# Substitutions in an antibody Fv against a mycobacterial DUF732 protein

The target is a DUF732 domain-containing protein from Mycobacteriaceae, possibly just one domain of it: MAVSLGVLTGAQPAWADMTQEDYKFLTTLESIGWTIHDPAVLISQGHMVCNEGLAHGVSWLEMRSTLMGYGYSRDDASLLIHNAVLAYCPTYSHVSDEIYEDLMGGGR

The starting Fv has heavy (HC) and light (LC) variable domains: VH: EVQLQQSGAELVRPGALVKLSCKASGFDITKYTMHWVKQRPEQGLELIGWIFLKKGRIIYDPKFQDKASITADTSSNTAYLQLSSLTSEDTAVYYCARSYSSGPGYWGQGTTLTVSS VL: DIKMTQSPSSMSASLGESVTITCKASRDAGFWISWYQQKPWKSPKTLIYYIPNLADGVPSRFSGSGSGQDYSLTISSLESDDTATYYCLQAYKPPMTFGSGTKLELK

The site is helical. The HC faces target S93, H94 and the acidic D97, E98 and E101, while the LC covers a more hydrophobic surface including I32, L79, L86, Y100 and M104. Antibody residues are labelled HC or LC and numbered sequentially along each chain; unlabelled residues belong to the target.

All structures and binding changes here are computed, not measured. Each round is compared with the parent sequence, the best design up to that point.

## Round 1: HC R57K and LC Y92H

HC R57 forms a salt bridge with E101, and LC Y92 rests against M104. Predicted binding is improved, and both substitutions enter the parent sequence. Lysine keeps the bridge, histidine only grazes M104, and HC Y100 gains contact with S93. These small shifts do not reveal which substitution helps.

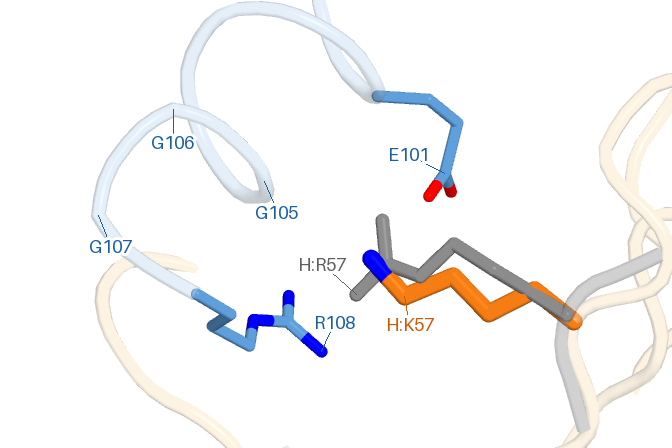
HC R57K near target E101, with the old side chain gray, the new one orange and target residues blue. Throughout, dashed lines are the polar contacts of just the one model drawn; a bond that most other predictions lack is treated as absent in the text.

## Round 2: HC S101N and LC Y50G

HC S101 hydrogen-bonds to H82 and D97 and touches L86. LC Y50 lies across T28, I32, H82 and N83, hydrogen-bonding to the last. The pair is predicted to impair binding and is dropped. Asparagine still bonds to H82 and D97, but glycine makes no lasting contact, so the missing ring is the likelier cause.

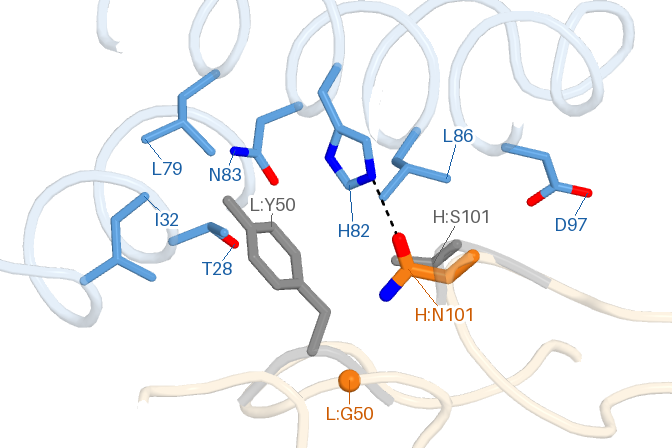
HC S101N and LC Y50G with target T28, I32, H82, N83 and D97.

## Round 3: HC F52Y/S99G and LC I51N

HC F52 sits against E101, HC S99 hydrogen-bonds to D97, and LC I51 brushes T28, S31 and I32. A large predicted loss leaves the parent sequence in place. Tyrosine reaches E98 as well as E101, but glycine gives up the bond to D97, and asparagine only skims S31. Losing a partner for the aspartate may contribute, though no substitution is isolated.

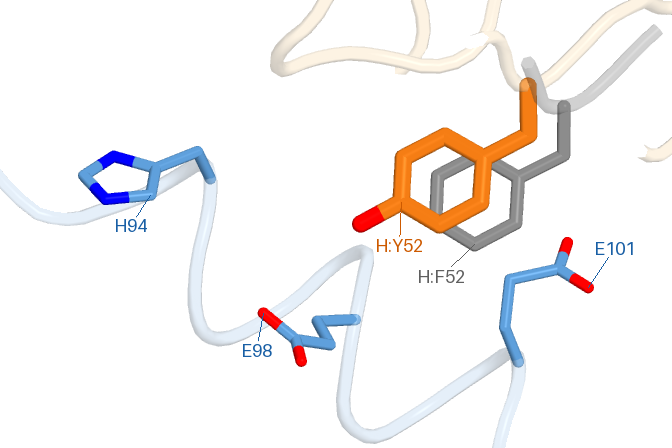
HC F52Y beside target H94, E98 and E101.

## Round 4: HC Y100R and LC I33L/I51G

HC Y100 contacts L86 and S93, LC I33 has no persistent target contact, and LC I51 touches the target only lightly. The combination is predicted to stabilize the complex, and all three are kept. Arginine just reaches D97, neither new LC residue engages the target, and HC F52 gains E98. Some neighbouring contacts vanish, so the gain may instead reflect favorable charge near the acidic patch or altered loop shape.

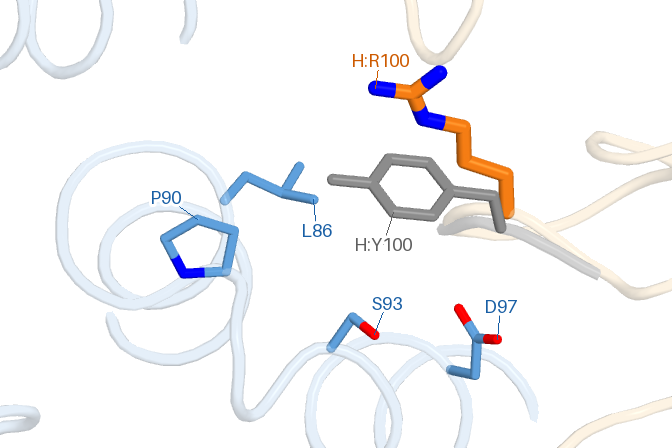
HC Y100R with target L86, S93 and D97.

## Round 5: HC F52N/S102K

HC F52 lies against E98 and E101, and HC S102 against target Y100. Predicted binding is sharply reduced, and the variant is discarded. No reliable bound arrangement emerges. Asparagine may offer too little surface to replace the ring, or lysine may be too long for the serine's place.

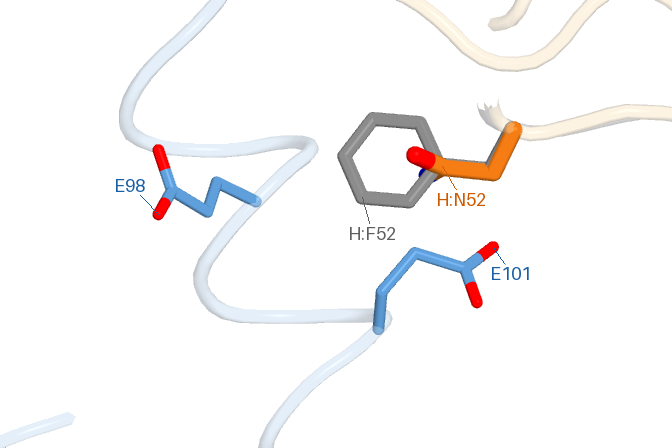
HC F52N, laid onto the earlier design's pose, with target E98 and E101.

## Round 6: LC F31Y/A91V

LC F31 covers I32 and L79, while LC A91 touches target Y100 and bonds to it through the backbone. These substitutions are expected to hurt and are not kept. Both new residues retain those contacts, while LC W32 trades H82 for L103. The added bulk may nudge the tryptophan, but the contacts offer no firm explanation.

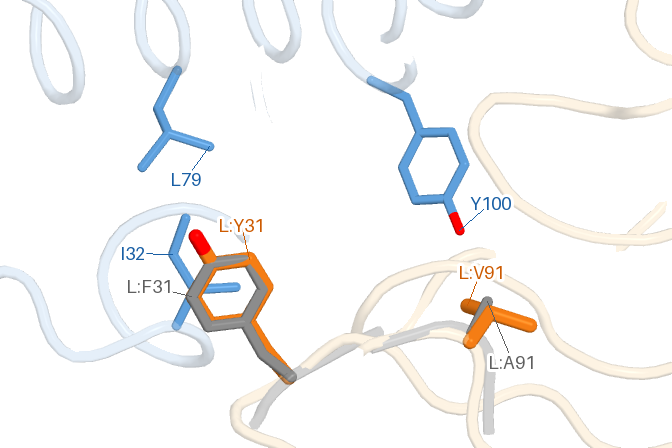
LC F31Y/A91V with target I32, L79 and Y100.

## Round 7: HC K55R and LC H92Y

HC K55 has no lasting target contact, and LC H92 grazes M104. The result is a predicted loss, so the parent sequence stands. Arginine only approaches E101 and D102. The restored tyrosine sits against M104 again, but LC Y50 loses T28 and LC A91 loses its packing against target Y100. A closer fit at the edge may cost contacts elsewhere.

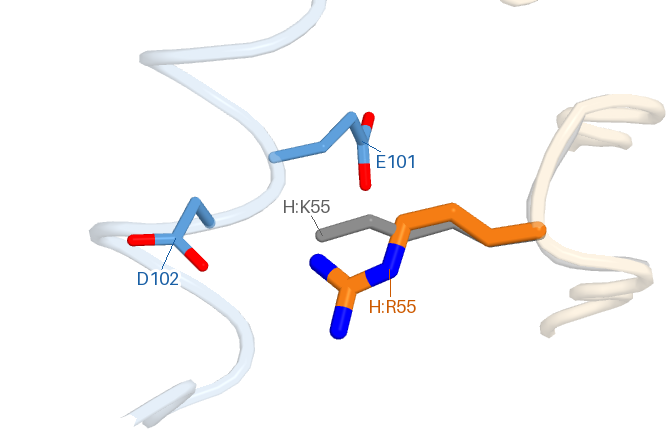
HC K55R near target E101 and D102.

## Round 8: HC Y32R/R98K

HC Y32 hydrogen-bonds to S93 and the H94 backbone and leans on H94 and D97. HC R98 makes no consistent target contact. The pair is predicted to destabilize the complex severely and is rejected. The variant cannot be placed with confidence. Arginine probably cannot reproduce the tyrosine's ring and hydroxyl contacts, though HC R98 could also matter by supporting its loop.

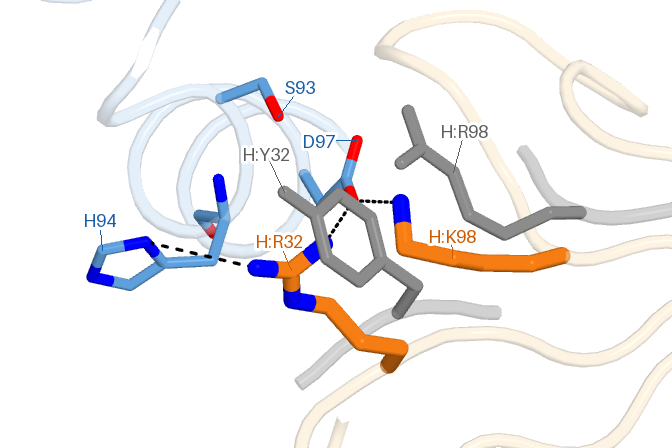
HC Y32R/R98K with target S93, H94 and D97.

## Round 9: HC S99K/S101K

Both serines hydrogen-bond to D97, HC S101 through its backbone, and HC S101 also bonds to H82. Predicted binding is greatly reduced, and neither lysine is retained. The model finds no convincing pose. Positive charge might seem to suit an aspartate, but two long side chains probably cannot fit where the loop runs so close to the target.

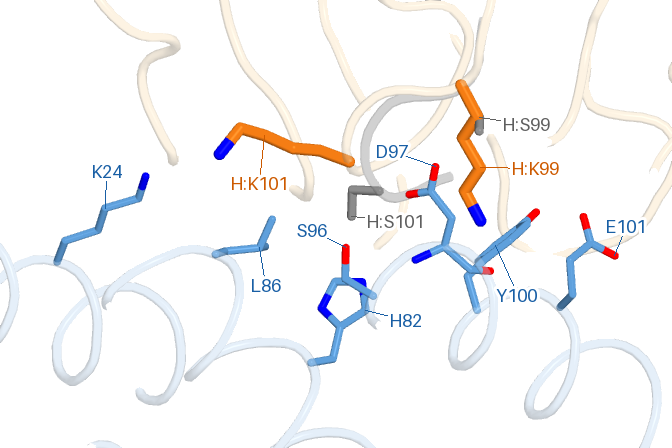
HC S99K/S101K, laid onto the earlier design's pose, with target H82, D97 and Y100.

## Round 10: LC F31W

LC F31 spans the hydrophobic pair I32 and L79. This single substitution is expected to hurt badly and is set aside. Tryptophan keeps I32 but misses L79, and LC Y50 loses T28. The larger ring seems to fit this patch poorly and disturb its neighbours.

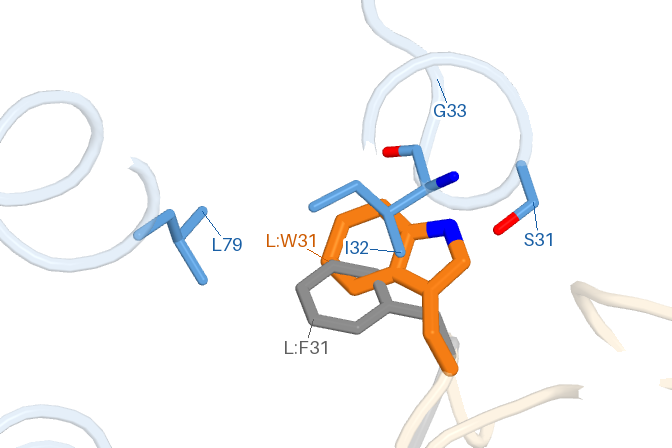
LC F31W with target S31, I32, G33 and L79.

## Round 11: HC K31I

HC K31 rests on H94 without forming a salt bridge. Isoleucine brings a predicted gain and joins the parent sequence. It contacts the same histidine, and a compact nonpolar side chain may suit that ring better than a flexible, charged one. The gain comes even though HC T33 loses a hydrogen bond to E101 and LC W32 loses L79.

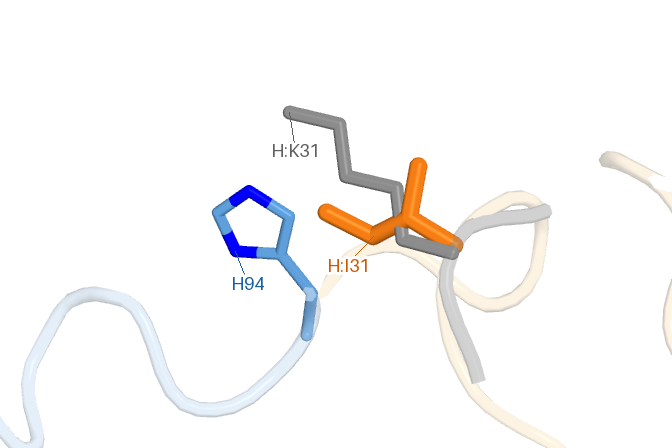
HC K31I against target H94.

## Round 12: HC T33D and LC W32Y

HC T33 bonds to D97 through its backbone, and LC W32 touches H82, Y100, L103 and M104. Together the substitutions are predicted to impair binding greatly, and both are dropped. With no dependable pose, two explanations remain open: aspartate may repel the acidic patch, and tyrosine may cover too little of the tryptophan's hydrophobic site.

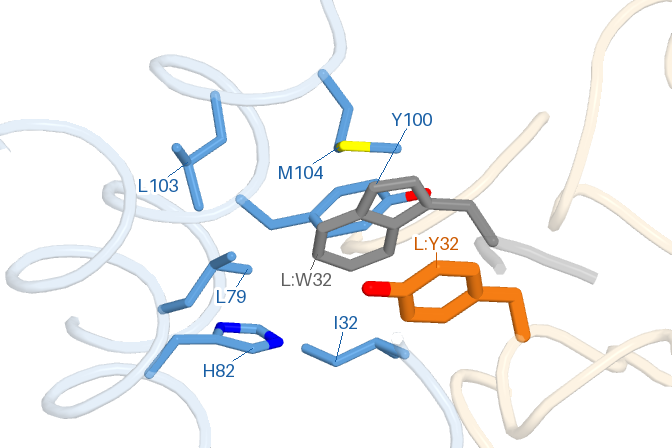
LC W32Y with target H82, Y100, L103 and M104.

## Round 13: HC S102I and LC G51L

HC S102 touches target Y100, while LC G51 makes no stable contact. A steep predicted loss keeps the parent sequence as it is. Isoleucine still meets Y100 and leucine brushes S31, but LC Y50 no longer packs against N83. Bulk at LC 51 may displace that neighbouring tyrosine, although HC S102I could share the blame.

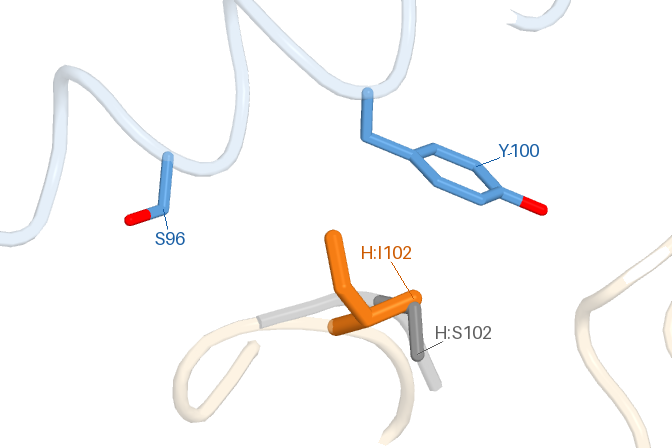
HC S102I beside target S96 and Y100.

## Round 14: LC G51N

Here LC G51, which has no regular target partner, changes alone. Predicted binding is strongly reduced, so glycine stays. Asparagine does not engage the target either, leaving the loss unexplained by contacts. Glycine may permit a loop shape that larger residues hinder, which would also fit rounds 3, 4 and 13.

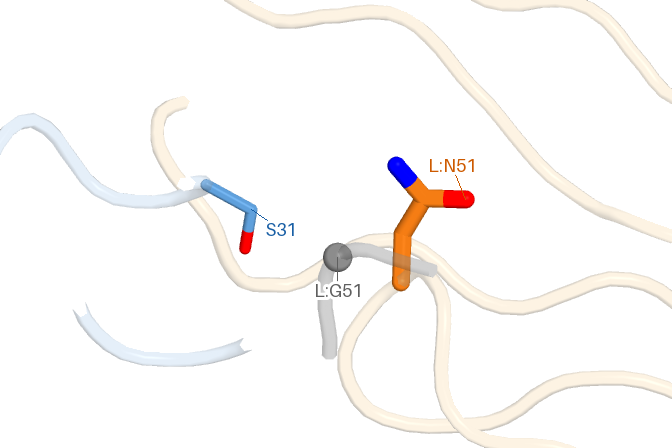
LC G51N near target S31.

## Round 15: HC R98Q/S101D and LC Y50D

HC R98 grazes S93, and HC S101 lightly touches several residues, including H82 and D97. LC Y50 spans T28, I32, H82, N83 and L86. The trio is predicted to destabilize the complex greatly and is discarded. No trustworthy pose results. The variant removes a broadly contacting ring and adds negative charge near D97, and either could be costly.

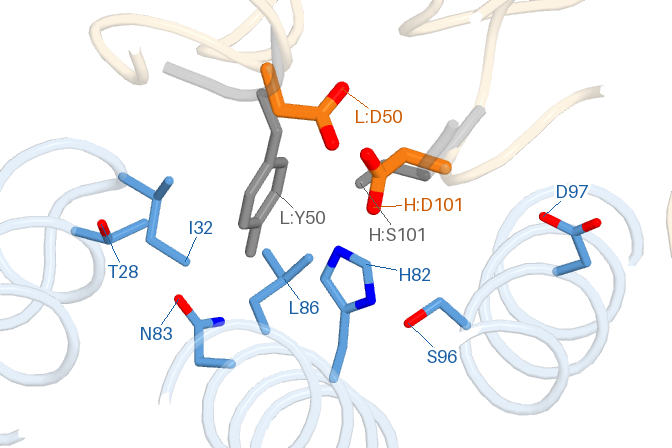
LC Y50D and HC S101D, laid onto the earlier design's pose, with target I32, H82, N83 and D97.

## Round 16: LC F31P/H92N

LC F31 contacts I32 and L79, and LC H92 skims M104. Predicted binding is reduced, and the pair is not adopted. Asparagine touches M104 just as lightly, while proline reaches only I32. As with tryptophan, failure to cover L79 is a plausible cause.

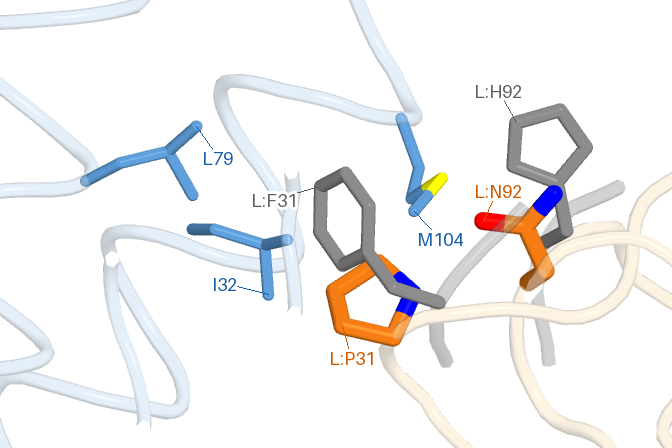
LC F31P/H92N with target I32, L79 and M104.

## The resulting design

The best design comes from round 11 and carries HC K31I/R57K/Y100R and LC I33L/I51G/Y92H: VH: EVQLQQSGAELVRPGALVKLSCKASGFDITIYTMHWVKQRPEQGLELIGWIFLKKGKIIYDPKFQDKASITADTSSNTAYLQLSSLTSEDTAVYYCARSRSSGPGYWGQGTTLTVSS VL: DIKMTQSPSSMSASLGESVTITCKASRDAGFWLSWYQQKPWKSPKTLIYYGPNLADGVPSRFSGSGSGQDYSLTISSLESDDTATYYCLQAHKPPMTFGSGTKLELK

Its predicted binding is greatly improved over the start, with moderate confidence in the modelled interface.

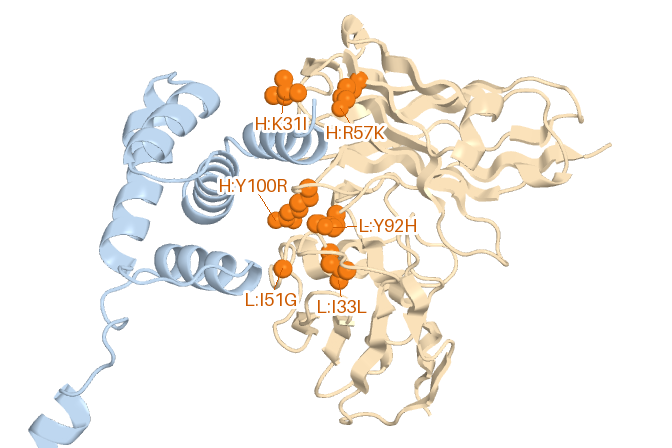
The final complex, with the target pale blue, the binder pale orange and side chains that differ from the start as orange spheres.

## What this target wants

The predictions favor an aromatic core: LC F31 over I32 and L79, LC W32 against H82, Y100, L103 and M104, and LC Y50 across the surface around N83. On the other side, HC Y32 engages S93 and H94, and HC F52 lies along the acidic patch. Every variant replacing one of these rings fares worse, though only LC F31W is tested alone.

Around that core, the predictions favor HC K54 and HC K57 paired with E98 and E101, small serines at HC 99, 101 and 102, isoleucine at HC 31 against H94, and glycine at LC 51. They argue against resizing the core rings, crowding the serine positions or LC 51, and bringing negative charge toward D97.